The target is a bacterial putative thioesterase family protein.

Target sequence: MNQNTAMETRMMQIVFPNQVNHVGTLFGGHALEWMDMAASIAATRFTRSTVVTVASDKIEFKVPVKVGELIDLVAVVERHGKTSLTVDVKMFSEILITGERKLCTEGKFTMVAVDSDMNPIPIIGLQRP

Starting antibody Fv, numbered sequentially along each chain: VH: EVQLVQSGAEVKKPGSSVKVSCKASGGISKKNAISWVRQAPGQGLEWMGGIYPIIDIANYAQKFQGRVTITADESTSTAYMELSSLRSEDTAVYYCARGRGFPLSPLSWGQGTLVTVSS VL: NFMLTQPHSVSESPGKTVTISCTRSSGSIGSKPVYWYQQRPGSAPTTVIYRNDKRPSGVPDRFSGSIDSSSNSASLTISGLKTEDEADYYCQSPGFTQSHLVFGGGTKLTVL

Co-folded model of the target and the binder:
Amino acid sequence: MNQNTAMETRMMQIVFPNQVNHVGTLFGGHALEWMDMAASIAATRFTRSTVVTVASDKIEFKVPVKVGELIDLVAVVERHGKTSLTVDVKMFSEILITGERKLCTEGKFTMVAVDSDMNPIPIIGLQRP
Amino acid sequence: EVQLVQSGAEVKKPGSSVKVSCKASGGISKKNAISWVRQAPGQGLEWMGGIYPIIDIANYAQKFQGRVTITADESTSTAYMELSSLRSEDTAVYYCARGRGFPLSPLSWGQGTLVTVSS
Amino acid sequence: NFMLTQPHSVSESPGKTVTISCTRSSGSIGSKPVYWYQQRPGSAPTTVIYRNDKRPSGVPDRFSGSIDSSSNSASLTISGLKTEDEADYYCQSPGFTQSHLVFGGGTKLTVL
Repeated sequence: MNQNTAMETRMMQIVFPNQVNHVGTLFGGHALEWMDMAASIAATRFTRSTVVTVASDKIEFKVPVKVGELIDLVAVVERHGKTSLTVDVKMFSEILITGERKLCTEGKFTMVAVDSDMNPIPIIGLQRP
Repeated sequence: EVQLVQSGAEVKKPGSSVKVSCKASGGISKKNAISWVRQAPGQGLEWMGGIYPIIDIANYAQKFQGRVTITADESTSTAYMELSSLRSEDTAVYYCARGRGFPLSPLSWGQGTLVTVSS
Repeated sequence: NFMLTQPHSVSESPGKTVTISCTRSSGSIGSKPVYWYQQRPGSAPTTVIYRNDKRPSGVPDRFSGSIDSSSNSASLTISGLKTEDEADYYCQSPGFTQSHLVFGGGTKLTVL
């Protein structure tokens, strides 16, 4: 149980007016970009290497998120192979005044560790400092 | 320096399949990415898909999902693209292209293979 | 995914400098590397710029690439234009994942 907390990466973001459509709901493209950032941070911290996103689940944004709500992204490295790792990213919204919190979407991201020439490199499996 | 030599032009009937080969001088290493890009007459470049041998993942543009299969054979240094259920709008020049590491973005290009789909 | 928009055509005289733009519709142009390809009539494309501003071996230094965050665009600049530079030019960037490629629509460069 505490391994998830130790490997957990959190990003928080307030939804601003320029990130929503005309009815005040968050554009899915912004949400996907933030989920990718959270996945990248989690993978980089795990590998202490540059990483790239090579695949993701199809992600649907069925729960609308409004201007002024807090987005809380939780990214956890679920598993890894020789050069790749799977990062689970959950996106929650929270109404700051009430504390009401709901899961808006979730997706798995496949990340690959790379060198400075963007070639895949092995994950050593000792990146838990 | 890598040279990519593709198989020759093909004439196909609608509903059939075509398999284009792409042989890489110097071999196909696990660190190389192979992309397939086509170009219909008078049109721009259209990405079809690619393969990263090191992670054994082939990825396809959504437009071609279910019709295209991309593979690589390290022992023969050859990549393949097979497109099934051919239609007249599949008439195009098909290019293989080779990247170095990520992304799939090409650094070297094959000479192209004209595939003509006609009745 | 996003779109990459290029002017349909540009023209310039030999010896002059031309700049071809590549504007990204959503997300930051700087978040993914940009590549540029040259395609002469009847020929396969060749890579002239990779990863924003790098030239493959054999590409003259009069070809340069740049990124402009304020206009959310990449540019290919060709100085000292030669008649052999007359070609179609395509920009390209990876999509959301590194396993998907997005091409610009292409720009026809005429050297008059």

All structures and binding outcomes here are computed predictions, not measurements.

## Heavy-chain I55R

Problem: What happens when a charged arginine replaces this CDR-H2 isoleucine?

Solution: Predicted binding is essentially unchanged, so the starting design remains the baseline. Arginine trades packing on target V112 for a hydrogen bond to target S84, while heavy-chain F102 loses some packing.

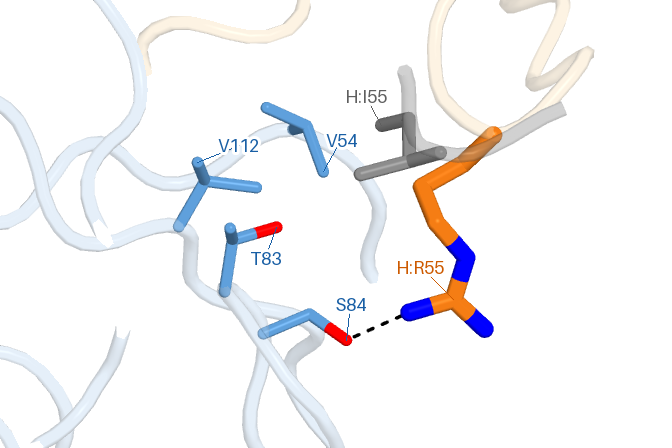
Heavy-chain I55R near target V54, T83, S84 and V112, with the old side chain gray, the new one orange and target residues blue. In every panel, a dashed line is a polar contact in that particular model; the text goes by what most predictions agree on, which may be fewer bonds.

## Heavy-chain K31Y

Problem: How does tyrosine compare with lysine in CDR-H1?

Solution: The two rank about equally, and lysine stays. It only grazes target N119, whereas tyrosine rests against N119 and P120. Contacts also come and go elsewhere, perhaps cancelling out.

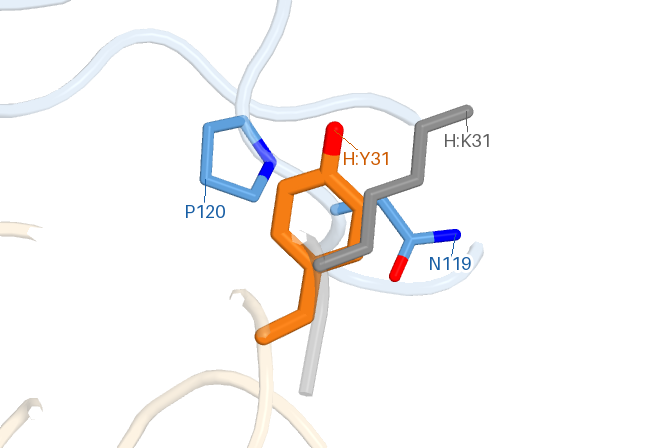
Heavy-chain K31Y beside target N119 and P120.

## Light-chain F96T

Problem: What if a small threonine replaces this CDR-L3 ring?

Solution: The modelled interaction holds steady, and the baseline stands. Phenylalanine touches target L32, D36 and F109, while threonine meets L32 and E33, suggesting the ring is dispensable.

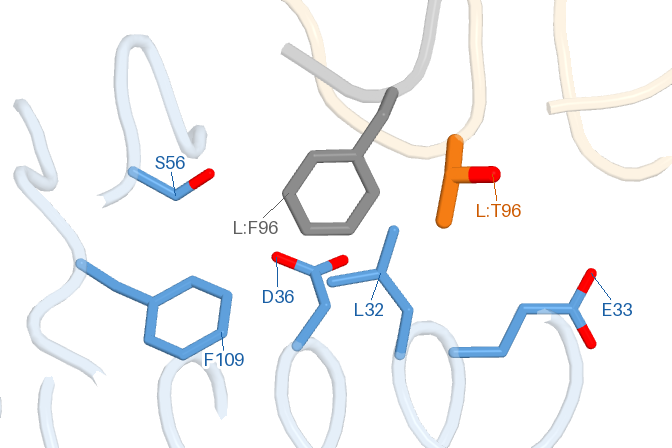
Light-chain F96T with target L32, E33, D36 and F109.

## Light-chain Q98S

Problem: What does shortening glutamine to serine do in CDR-L3?

Solution: Predicted binding is improved, and this candidate becomes the baseline. Glutamine lies against target V52 and T53, with a backbone-to-backbone hydrogen bond to T53. Serine gives up the packing but still bonds to that backbone, so a short polar group may fit the strand more comfortably. Light-chain R24 also gains a salt bridge to target E33, and heavy-chain Y52 meets target V54.

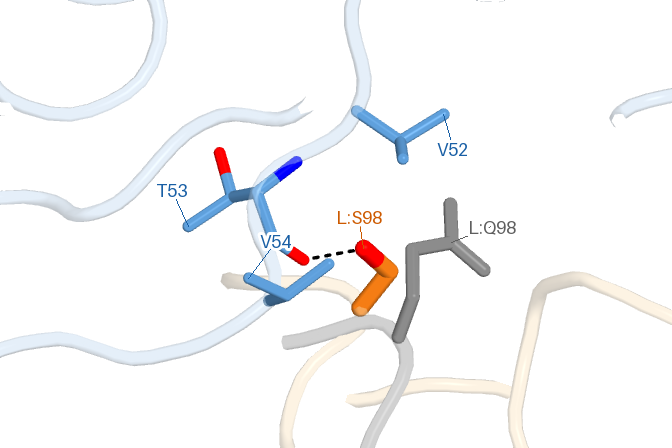
Light-chain Q98S alongside target V52, T53 and V54.

## Heavy-chain I55Y

Problem: How does tyrosine fare at this CDR-H2 position?

Solution: It ranks higher and is carried forward. Isoleucine touches target V54 in the baseline; tyrosine instead packs against target S84 and V112 and hydrogen-bonds to T83. Combining a ring with a polar tip may explain why it helps where arginine does not.

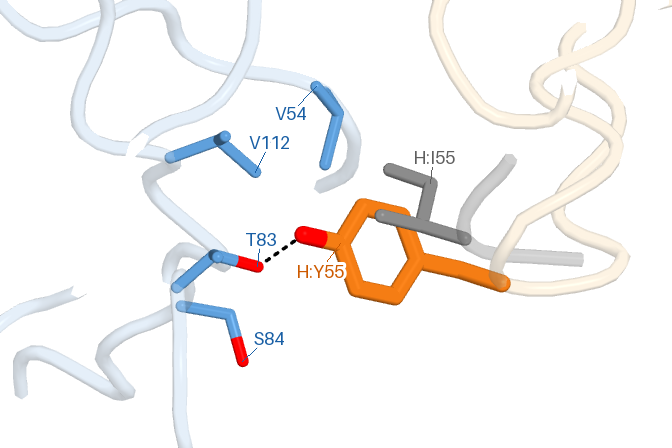
Heavy-chain I55Y among target V54, T83, S84 and V112.

## Light-chain F96Y

Problem: Does adding a hydroxyl to this CDR-L3 ring matter?

Solution: Predicted binding stays about level, so phenylalanine remains. Tyrosine keeps the contacts with target G29 and E33 and adds L32. This helical patch again looks tolerant.

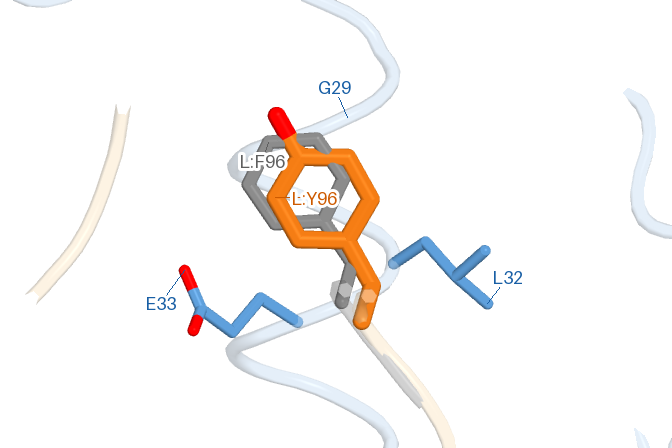
Light-chain F96Y next to target G29, L32 and E33.

## Light-chain S98N

Problem: What if this CDR-L3 serine becomes asparagine?

Solution: The modelled interaction gets weaker, and serine is retained. Asparagine loses the hydrogen bond to the target T53 backbone and only brushes V52 and T53. Like glutamine, it may be too large to sit well here.

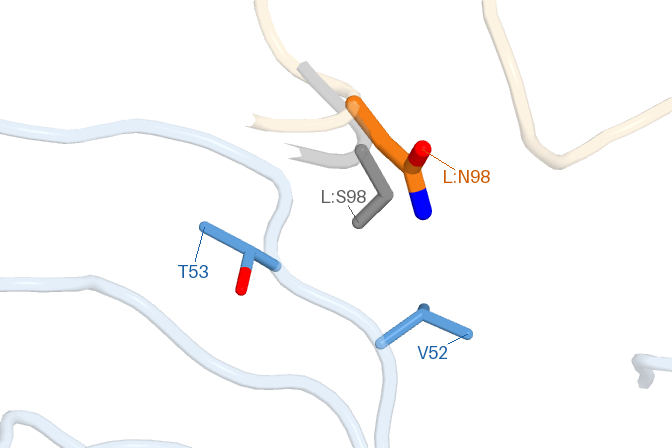
Light-chain S98N near target V52 and T53.

## Heavy-chain N59F

Problem: What follows from swapping a polar CDR-H2 asparagine for phenylalanine?

Solution: Predicted binding is sharply reduced, and the swap is dropped. Asparagine hydrogen-bonds to the backbone of target V54, which a phenylalanine side chain cannot do. The candidate cannot be placed reliably on the target, so blaming that bond or the added bulk remains an inference.

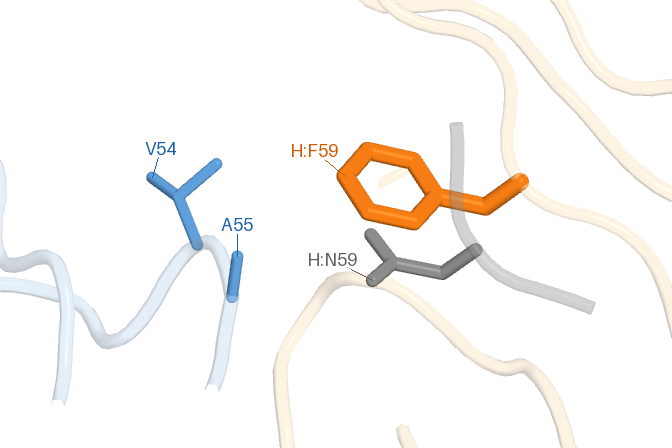
Heavy-chain N59F with target V54 and A55.

## Heavy-chain Y52N

Problem: How does asparagine do in place of this CDR-H2 tyrosine?

Solution: The candidate is predicted to bind worse and is set aside. Tyrosine leans on target V54, while asparagine finds no stable contact, probably being too short and polar for that hydrophobic partner.

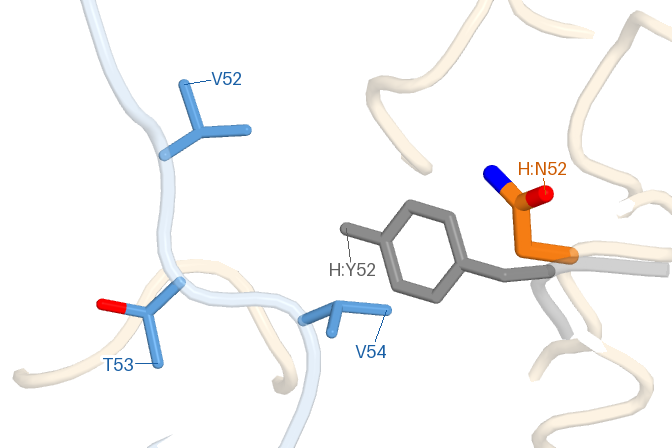
Heavy-chain Y52N beside target V52, T53 and V54.

## Heavy-chain Y52F

Problem: What if the same tyrosine becomes phenylalanine?

Solution: The ranking hardly moves, and tyrosine stays. Both rings contact target V54, so the hydroxyl appears to contribute little.

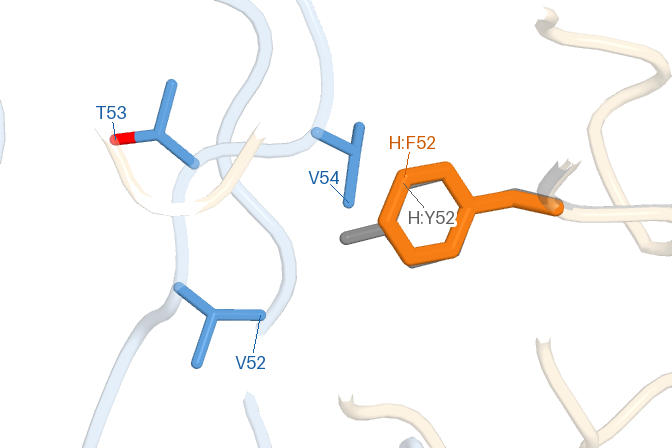
Heavy-chain Y52F near target V52, T53 and V54.

## Light-chain T97Y

Problem: What does enlarging this CDR-L3 threonine to tyrosine do?

Solution: It reduces predicted binding, so threonine is kept. Tyrosine still meets target L32 but exchanges D36 for S56, and heavy-chain I57 loses touch with target V54. The larger ring may nudge the neighbouring interface out of place.

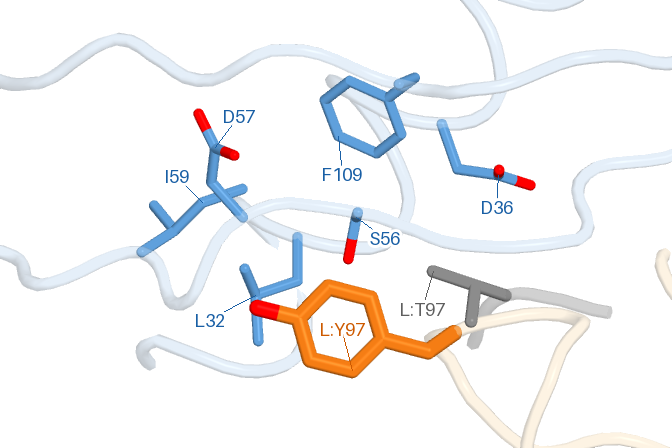
Light-chain T97Y among target L32, D36, S56 and F109.

## Heavy-chain K31H

Problem: How does histidine compare with the CDR-H1 lysine?

Solution: Predicted binding is about the same, leaving the baseline as it is. Lysine now rests on target N119 and P120, while histidine makes no lasting contact. That packing seems to count for little.

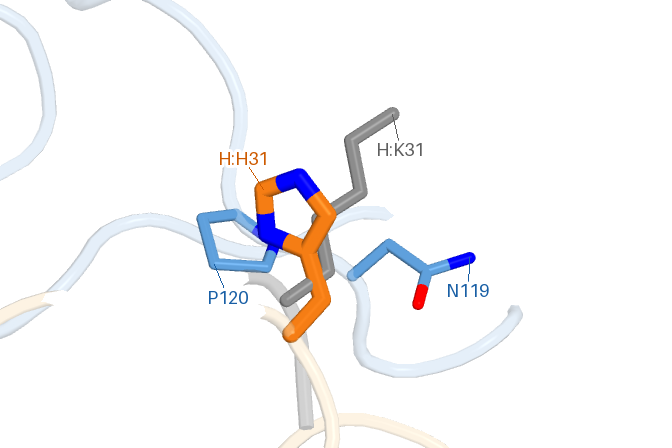
Heavy-chain K31H with target N119 and P120.

## Heavy-chain Y52I

Problem: What happens with a branched hydrophobic side chain at this CDR-H2 site?

Solution: The candidate ranks lower and is not kept. Isoleucine touches target V54 as tyrosine does, so that contact alone cannot explain the result. Among other shifts, heavy-chain I57 leaves target V54 and light-chain R24 loses its salt bridge, hinting that a flat ring better supports the surrounding interface.

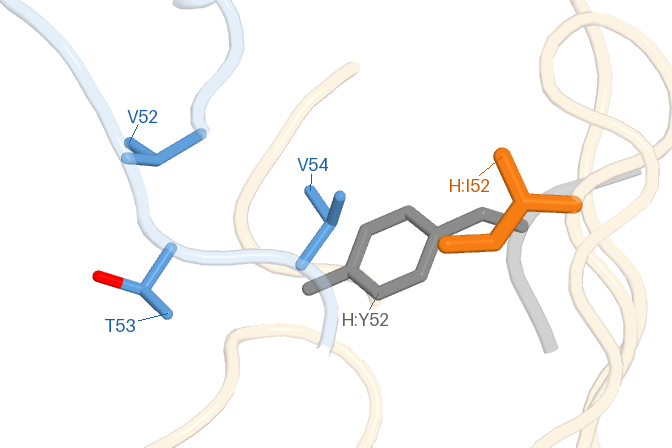
Heavy-chain Y52I alongside target V52, T53 and V54.

## Heavy-chain F102V

Problem: What if valine replaces the phenylalanine in CDR-H3?

Solution: The modelled interaction gets much stronger, making this the new baseline. Valine keeps the packing on target V112 and P120 and the backbone hydrogen bond with M118, while exchanging V54 for V52 and V114. A compact branched side chain probably nests better in this hydrophobic patch.

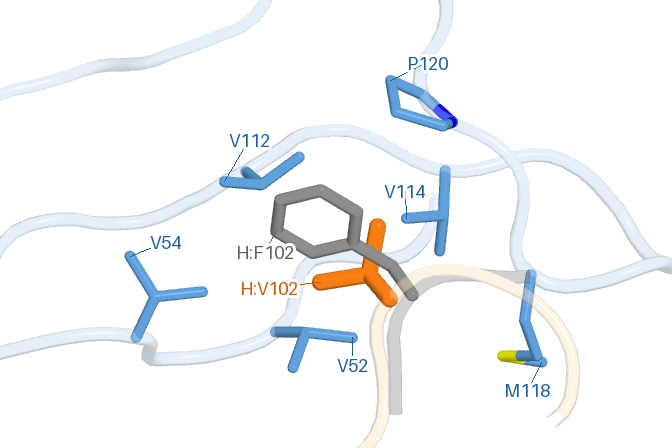
Heavy-chain F102V among target V52, V54, V112, V114, M118 and P120.

## What the predictions favor

The best candidate combines heavy-chain I55Y/F102V with light-chain Q98S. It ranks far higher than the start, and its interface is predicted with confidence.

Its sequence: VH: EVQLVQSGAEVKKPGSSVKVSCKASGGISKKNAISWVRQAPGQGLEWMGGIYPIYDIANYAQKFQGRVTITADESTSTAYMELSSLRSEDTAVYYCARGRGVPLSPLSWGQGTLVTVSS VL: NFMLTQPHSVSESPGKTVTISCTRSSGSIGSKPVYWYQQRPGSAPTTVIYRNDKRPSGVPDRFSGSIDSSSNSASLTISGLKTEDEADYYCQSPGFTSSHLVFGGGTKLTVL

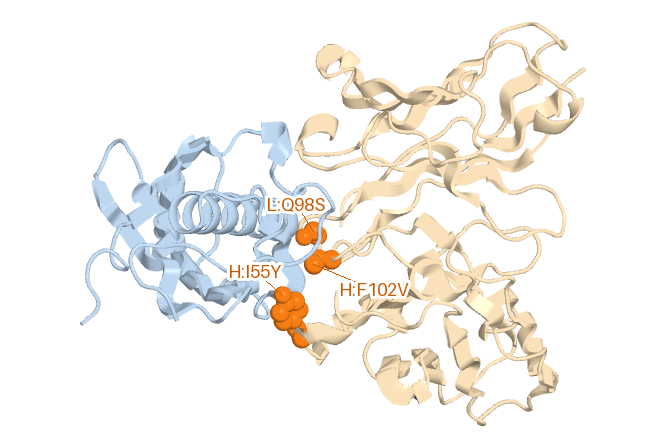
The whole final complex, with the target pale blue, the binder pale orange and side chains that differ from the start as orange spheres.

On the heavy chain, the predictions favor a compact hydrophobic valine at 102, facing target V52, V112, V114 and P120. Position 55 suits tyrosine, which both packs and hydrogen-bonds. Around target V54, they favor an aromatic ring at heavy-chain 52 and a backbone-bonding asparagine at heavy-chain 59.

On the light chain, they favor small polar residues: serine at 98 against the target T53 backbone, and threonine at 97 against target L32 and D36. Light-chain R24 and K32 form salt bridges with target E33 and D36, though no swap tests their value.

Heavy-chain 31 and light-chain 96 tolerate the swaps tried. The changes to avoid are asparagine or isoleucine at heavy-chain 52, tyrosine at light-chain 97, amide side chains at light-chain 98 and, especially, phenylalanine at heavy-chain 59 or a return to it at heavy-chain 102.